The target is the bacterial phosphocarrier protein HPr.

Target sequence (residues cited without a prefix): MTAQNLFEKDLTIVNQRGLHARASAKMVKLVETFEADVQVSKDGQTVGGTSIMGLMMLAASPGCCIRVCVSGQEAQAALDAISELVESGFGETD

Starting antibody Fv (heavy chain H: and light chain L:, each numbered sequentially): VH: QITLKESGPTLVKPTQTLTLTCTFSGFSRSTTRRADSWIRQPPGKALEWLALINQRGSKENNPSLKSRLTVTKDTSKNQVVLTMTNMDPVDTATYYCARQKYLQGPEYWGQGTLVTVSS VL: DIQMTQSPSSLSTSVGDRVTITCRASQGIYKYLAWYQQKPGKAPKLLIYEASKLQSGVASRFSGSGSGTDFTFTISSLQPEDVATYFCQQLDDYPLTFGQGTKLEIK

Predicted starting complex, target first:
Amino acid sequence: MTAQNLFEKDLTIVNQRGLHARASAKMVKLVETFEADVQVSKDGQTVGGTSIMGLMMLAASPGCCIRVCVSGQEAQAALDAISELVESGFGETD
Amino acid sequence: QITLKESGPTLVKPTQTLTLTCTFSGFSRSTTRRADSWIRQPPGKALEWLALINQRGSKENNPSLKSRLTVTKDTSKNQVVLTMTNMDPVDTATYYCARQKYLQGPEYWGQGTLVTVSS
Amino acid sequence: DIQMTQSPSSLSTSVGDRVTITCRASQGIYKYLAWYQQKPGKAPKLLIYEASKLQSGVASRFSGSGSGTDFTFTISSLQPEDVATYFCQQLDDYPLTFGQGTKLEIK
């Protein structure tokens, strides 16, 4: 049953600065509010959703696709919230 | 429905440490994106956010008070505790605990407890 | 810290009038803004979250709009029970700062 609790989605970076320090911090703070394990992947590299430095190292820029994989008790809710945050450009309107 | 209740001393002398406990009871409709916060309001003045602790135990403190504040939680007791050191008369305020979602404001508030700091 | 500048500081108007209160953030906060109503001796009550979303159980005469730095809270037709102080709060970045408040009274 654990494999059936895995949710994943491909998301496109839309904010001009991509996964820079402030955007990565916002992702981590959001993830930390859920009972869920989050992994973020780009170009064959996978990092944890609670690592600001890891997220920054993905070097995701505008137009890049990241894959978010989530598991755990609140996995669907976490994925929905992460999707909303990414799609809003992390609240950055430049 | 969920209820929150602040408990602790209502009179504190300058330099003492204040400890307030927020006890949660009742049914919660959602636990996702949850964070619990402490907010104070001096009489007749604006609300001031103090601290927050999220579902996983990560903490945020108001930097203007950061060395004075400690927030902890005990999930088994449904409690969140605020400790504030070196109290001063300017810290006289009504202290609220609240429950909120990240990036959204406090939806549930306690009734508040007035803490007076005087000699 | 993100400063929230709320205006006016007080307002006196008549039952049935349209009420408008504004908040300006010192930097962009997207839509991460909430509005609260607080009556004397009571805890604040959440009315609006994410700038424009009405909290469950809140009357439809209350609304919010804006994004970025400029936000507006509106009561379409003032009722006697709306006498209170209204606060905005930004939720984008810590510390989660409040506006100074707007005291609303009826003439």
């Amino acid at each position: 049953m654990t494999a059936q609790n895995l949710f994943e989605k491909d998301l496109t970076i839309v904010n001009q600065r991509g996964l820079h320090a402030r955007a990565s911090a916002k992702m981590v703070k959001l993830v930390e509010t859920f009972e869920a394990d989050v992994q973020v992947s780009k170009d064959g590299q996978t990092v944890g959703g609670t690592s600001i430095m890891g997220l920054m190292m993905l070097a995701a820029s505008p137009g890049c696709c990241i894959r978010v994989c989530v598991s755990g008790q609140e996995a669907q809710a976490a994925l929905d919230a992460i999707s909303e945050l990414v799609e809003s450009g992390f609240g950055e309107t430049d | 429905q969920i209820t929150l209740k602040e408990s602790g001393p209502t009179l504190v002398k300058p330099t003492q440490t204040l400890t307030l406990t927020c006890t949660f009871s009742g049914f919660s409709r959602s636990t996702t994106r949850r964070a619990d916060s402490w907010i104070r309001q001096p009489p007749g003045k604006a609300l001031e956010w103090l601290a927050l602790i999220n579902q996983r135990g990560s903490k945020e403190n108001n930097p203007s008070l950061k060395s004075r504040l400690t927030v902890t939680k005990d999930t088994s007791k449904n409690q969140v505790v605020l400790t504030m050191t070196n109290m001063d008369p300017v810290d006289t305020a009504t202290y609220y605990c609240a429950r909120q979602k990240y990036l959204q404001g406090p939806e549930y508030w306690g009734q508040g407890t007035l803490v007076t700091v005087s000699s | 810290d993100i400063q929230m500048t709320q205006s006016p500081s007080s307002l006196s108007t008549s039952v049935g009038d349209r009420v408008t209160i504004t908040c300006r953030a010192s930097q962009g906060i997207y839509k991460y803004l909430a509005w609260y109503q607080q009556k004397p001796g009571k805890a604040p009550k959440l009315l609006i979250y994410e700038a424009s979303k009405l909290q469950s159980g809140v009357a439809s005469r209350f609304s919010g709009s804006g994004s970025g730095t400029d936000f507006t809270f509106t009561i379409s037709s003032l009722q006697p029970e709306d006498v209170a102080t209204y606060f905005c709060q930004q939720l984008d970045d810590y510390p989660l700062t409040f506006g100074q408040g707007t005291k609303l009274e009826i003439k």

All structures and effects on binding described here come from computation rather than experiment.

With L:K31S and L:Y32F in place, predicted binding is about the same as for the starting design, which remains the parent sequence. In CDR-L1, L:Ser31 gives up the salt bridge to Glu84, while L:Phe32 packs against Lys26, Phe90 and Gly91, replacing a tyrosine that made only glancing contacts. The loss and gain may cancel.

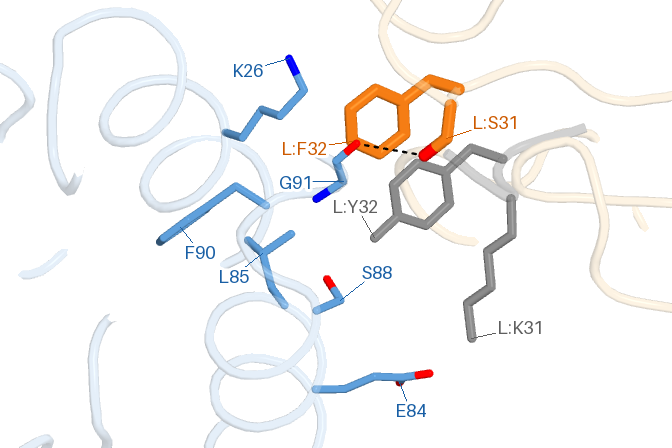
L:K31S and L:Y32F with Lys26, Glu84, Phe90 and Gly91, showing old side chains in gray, new ones in orange and target residues in blue. Throughout, dashed lines are the polar contacts of just the one model drawn; the description keeps to bonds found in a majority of the models.

For the H:Y102N candidate, the predicted strength of binding shrinks, and the parent sequence is kept. H:Tyr102 in CDR-H3 rests against Lys29, Leu30 and Thr33, whereas the asparagine variant cannot be placed reliably. A small polar side chain probably cannot cover this partly nonpolar helical surface.

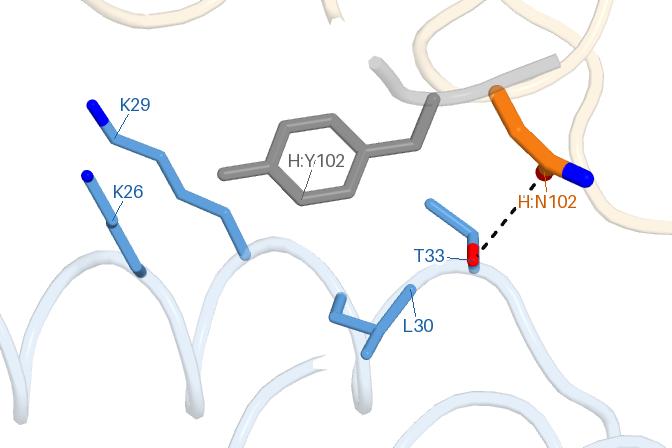
H:Y102N with Lys26, Lys29, Leu30 and Thr33.

Predicted affinity after H:R33G is greatly improved, and this candidate becomes the parent sequence. The CDR-H1 arginine packed against Leu30, Thr33 and Phe34; glycine only grazes the last two. Elsewhere, L:Tyr32 now meets Gly91 and L:Lys53 forms a salt bridge with Glu84, suggesting that removing the bulky side chain lets the Fv settle more favorably.

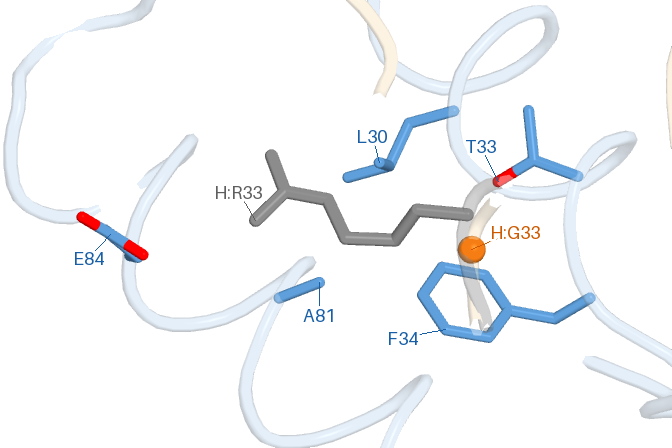
H:R33G with Leu30, Thr33, Phe34 and Glu84.

With H:R56K in place, modelled binding roughly matches that of the parent sequence, which is retained. Like arginine, the CDR-H2 lysine makes a backbone-to-backbone hydrogen bond with Glu32 and bonds to the Ala36 backbone. It loses the contacts with Phe34 and Glu35, which therefore seem dispensable in this background.

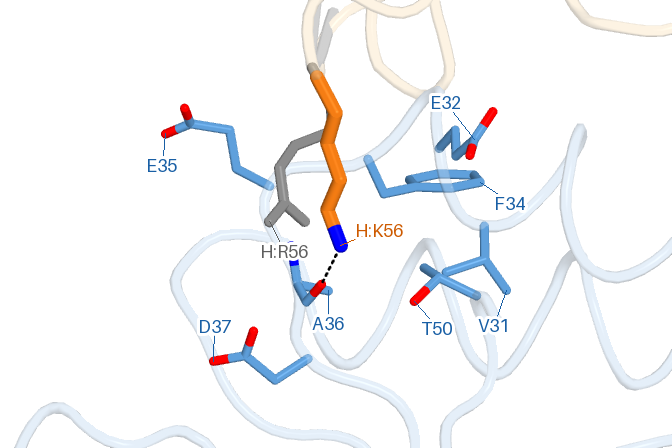
H:R56K with Glu32, Phe34, Glu35 and Ala36.

For the candidate combining H:Y102R and L:Y32I, computed binding strength falls sharply, and neither substitution is kept. In the parent sequence, H:Tyr102 lies against Lys26, Lys29 and Leu30, while L:Tyr32 contacts Lys26, Phe90 and Gly91 and hydrogen-bonds to the Gly91 backbone. The candidate has no dependable bound arrangement. The two lysines may repel arginine, although losing either ring could also matter.

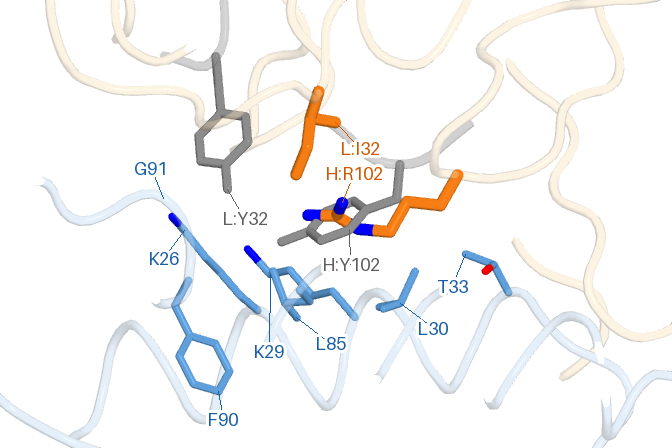
H:Y102R and L:Y32I with Lys26, Lys29, Leu30, Phe90 and Gly91.

Expected affinity after H:R34Y and H:Q55R is improved, and both enter the parent sequence. H:Tyr34 makes a backbone-to-backbone hydrogen bond with Thr33, which the arginine only brushed. H:Gln55 contacted Thr33 and hydrogen-bonded to Glu35; H:Arg55 packs against both, reaches Phe34 and forms a salt bridge with Glu74. L:Tyr30 gains contact with Thr93, while H:Glu60 loses its bridge to Lys29. Positive charge plausibly suits these acidic loops, but the two substitutions cannot be credited separately.

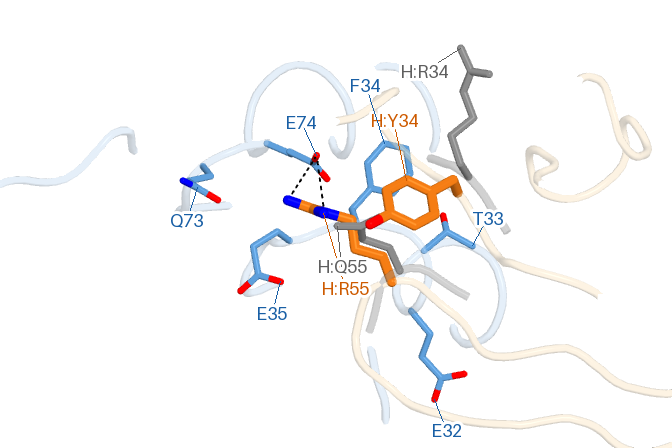
H:R34Y and H:Q55R with Thr33, Phe34, Glu35 and Glu74.

With H:R56K and H:L103W in place, predicted binding is far weaker than for the parent sequence, and both are discarded. H:Arg56 by now also forms a salt bridge with Asp37, and H:Leu103 lightly touches Lys26 and Leu85. No reliable complex emerges for the candidate. Tryptophan may be too bulky, though the earlier tolerance of lysine need not hold here.

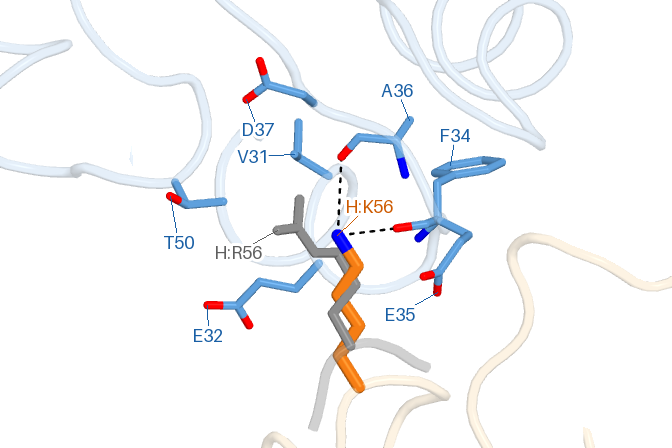
H:R56K with Glu32, Glu35, Ala36 and Asp37.

For the H:G33L and H:Y102T candidate, modelled binding strength drops steeply, so the parent sequence stands. The pair restores bulk beside Thr33 and Phe34 and removes the ring lying on Lys26, Lys29 and Leu30. Either change could be harmful, but the candidate's placement is too uncertain to assign new contacts.

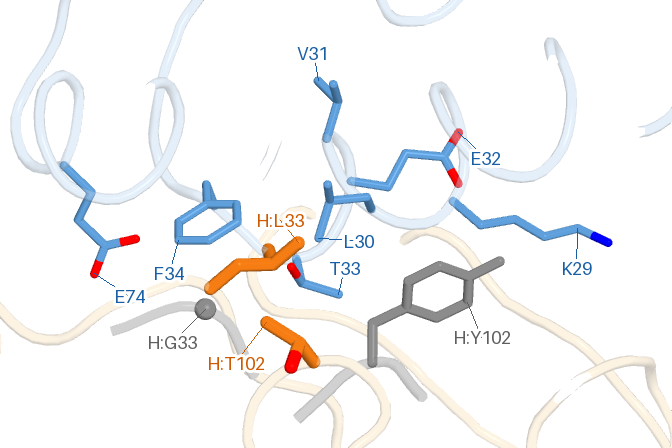
H:G33L and H:Y102T, laid onto the pose of the parent sequence, with Lys29, Leu30, Thr33 and Phe34.

Computed affinity after H:Y34K and L:Y32I is greatly reduced, and the pair is dropped. H:Lys34 lacks the backbone hydrogen bond to Thr33, which H:Gly33 makes instead. L:Ile32 loses the tyrosine's packing against Gly91 and only skims Arg22 and Phe90. Hydrogen bonds from H:Arg56 and H:Ser58 to Glu32 also disappear, and new H:Thr32 contacts with Phe34 and Glu74 apparently fail to compensate.

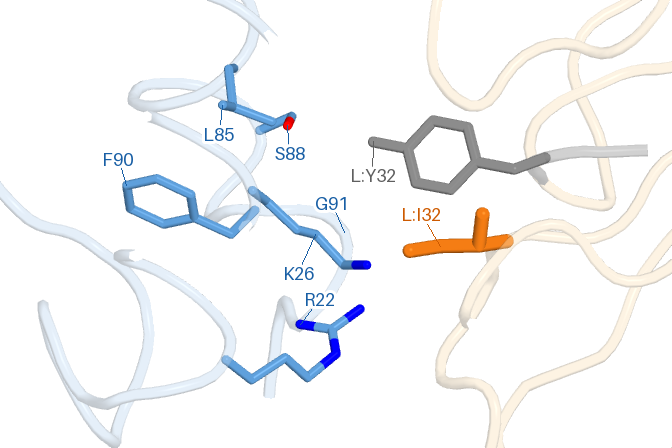
L:Y32I with Arg22, Phe90 and Gly91.

With H:S58R and H:L103K in place, binding is expected to be much weaker, and the parent sequence is unchanged. H:Ser58 hydrogen-bonded to Glu32, and H:Leu103 sat near Lys26 and Leu85; how their replacements sit is unresolved. Arginine may be too large despite its complementary charge, or the new lysine may be repelled by Lys26.

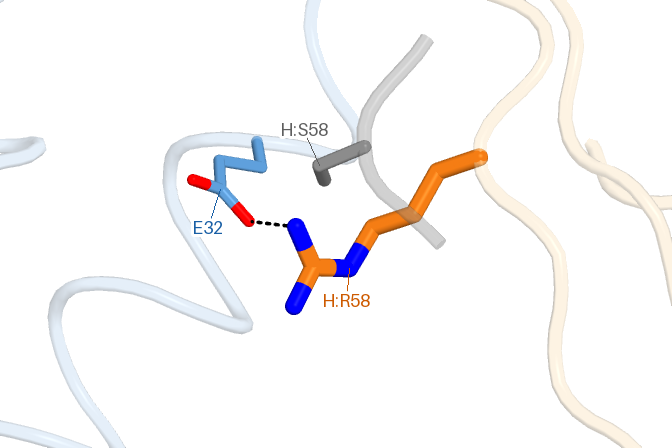
H:S58R with Glu32.

For the H:Y102F and L:D92N candidate, predicted binding strength shrinks greatly, and neither substitution is retained. H:Phe102 preserves the packing against Lys26, Lys29 and Leu30. In CDR-L3, however, L:Asn92 offers only a hydrogen bond to Lys26, where aspartate formed salt bridges with Arg22 and Lys26. The lost charge is a plausible cause, but backbone bonding to Glu32 and Thr33 also changes, and a role for the tyrosine hydroxyl cannot be excluded.

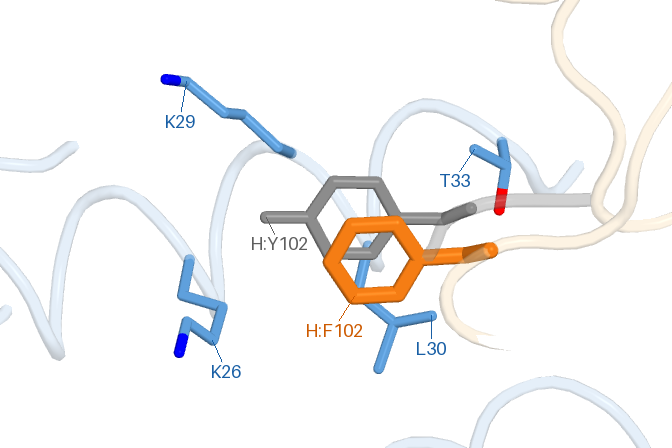
H:Y102F with Lys26, Lys29 and Leu30.

Modelled affinity after H:N54Y and H:S58G is improved, giving a new parent sequence. H:Tyr54 keeps the asparagine's contacts with Glu32 and Thr33 and extends to Lys29, while H:Gly58 gives up the hydrogen bond to Glu32. H:Arg55 adds a salt bridge to Glu35, and L:Tyr30 packs against Ser88. The broader ring may outweigh the lost bond, perhaps with glycine making room for it.

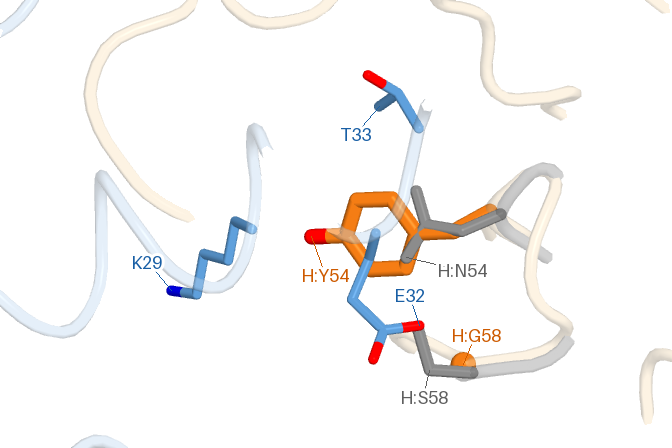
H:N54Y and H:S58G with Lys29, Glu32 and Thr33.

With H:R55K and H:L103V in place, computed binding is far weaker than for the parent sequence, which is kept. H:Lys55 still pairs with Glu74 but loses the Glu35 salt bridge and the Phe34 contact. H:Val103 grazes Lys26 rather than Leu85. Hydrogen bonds to the Thr33 and Phe34 backbones are also lost. Arginine's broad charged group may span the two glutamates better, although valine could share the blame.

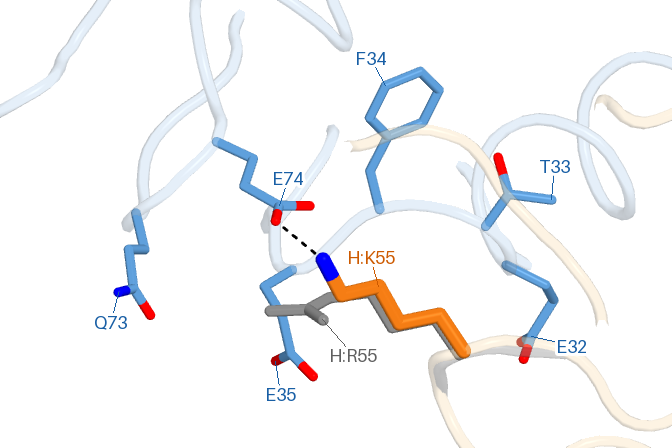
H:R55K with Thr33, Phe34, Glu35 and Glu74.

For the H:L103F candidate, expected binding strength falls sharply, and leucine is retained. Phenylalanine packs against Leu85, which leucine hardly reached, but H:Tyr102 loses contact with Lys26, and H:Arg56 loses its Glu35 salt bridge and its bond to the Phe34 backbone. The larger residue seems to gain local packing by disturbing the wider interface.

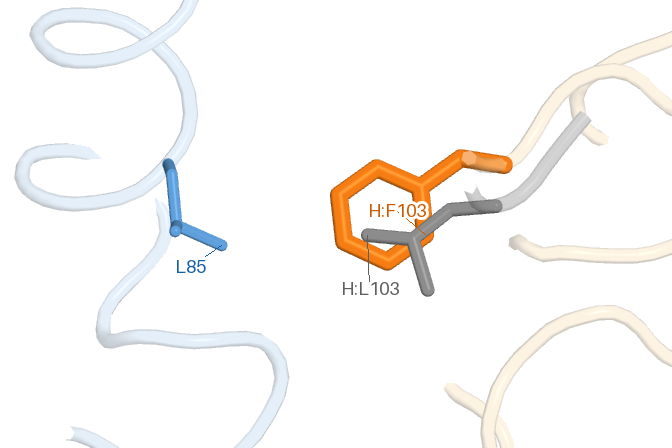
H:L103F with Leu85.

Predicted affinity after H:G33P and H:Y102L is much reduced, and neither is carried forward. The model cannot settle on a binding geometry, so no new contacts explain the result. Proline may constrain CDR-H1 beside Thr33 and Phe34, and leucine may replace the flat ring on Lys26, Lys29 and Leu30 poorly.

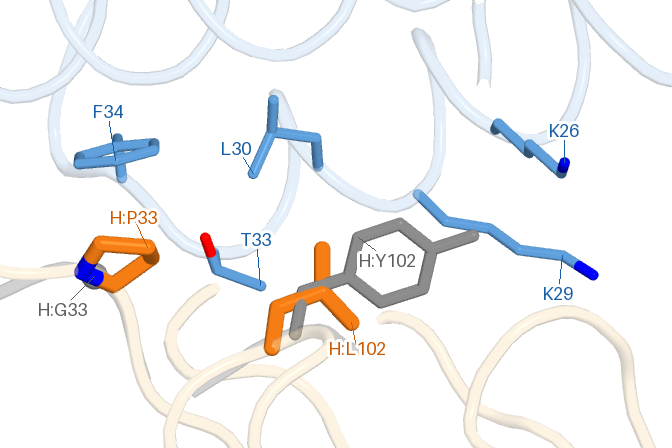
H:G33P and H:Y102L with Lys26, Lys29, Leu30, Thr33 and Phe34.

With H:R56Y and L:Y94F in place, modelled binding is far weaker, and the parent sequence stands. H:Tyr56 merely rests against Glu32, without the arginine's backbone hydrogen bonds or its salt bridges to Glu35 and Asp37. L:Phe94 retains little of the tyrosine's contact with Lys29. The Fv shifts, bringing H:Lys101 onto Thr33 but breaking contacts made by H:Thr32, H:Tyr34 and H:Tyr54, possibly because the arginine helped anchor it.

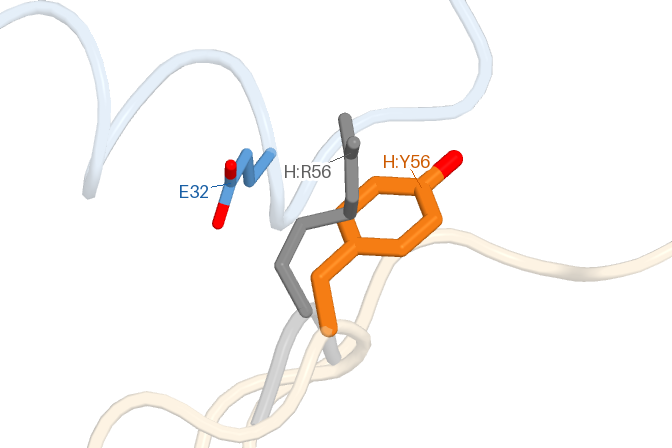
H:R56Y with Glu32, the old binder being laid onto the new pose.

The best design overall carries H:R33G, H:R34Y, H:N54Y, H:Q55R and H:S58G. Its interface is modelled with confidence, and it is predicted to bind far better than the starting Fv.

Final sequence: VH: QITLKESGPTLVKPTQTLTLTCTFSGFSRSTTGYADSWIRQPPGKALEWLALIYRRGGKENNPSLKSRLTVTKDTSKNQVVLTMTNMDPVDTATYYCARQKYLQGPEYWGQGTLVTVSS VL: DIQMTQSPSSLSTSVGDRVTITCRASQGIYKYLAWYQQKPGKAPKLLIYEASKLQSGVASRFSGSGSGTDFTFTISSLQPEDVATYFCQQLDDYPLTFGQGTKLEIK

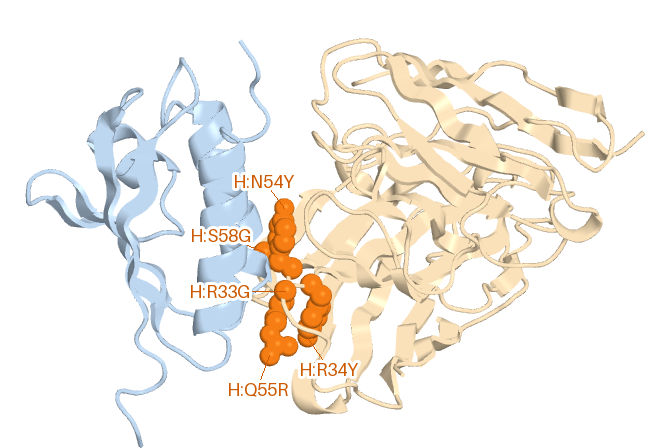
The final complex, with the target in pale blue, the binder in pale orange and side chains that differ from the start as orange spheres.

The predictions favor a binder that matches two oppositely charged regions of HPr. On the acidic side, H:Arg55 pairs with Glu35 and Glu74, while H:Arg56 engages Glu35, Asp37 and the nearby backbone. On the basic side, L:Asp92 pairs with Arg22 and Lys26. Between them, aromatic rings at H:54 and H:102 cover the helix from Lys26 to Thr33, supported by L:Tyr94 and the backbone of H:Tyr34. L:Tyr30 and L:Tyr32 pack around Gly91, and L:Lys53 pairs with Glu84. Glycine is favored at H:33, glycine at H:58 in combination with H:Tyr54, and leucine at H:103.

Single substitutions argue against arginine at H:33, asparagine at H:102 and phenylalanine at H:103. With less certainty, paired substitutions argue against neutralizing L:Asp92, removing the ring at L:32, or replacing H:Arg55 or H:Arg56 once their salt bridges have formed.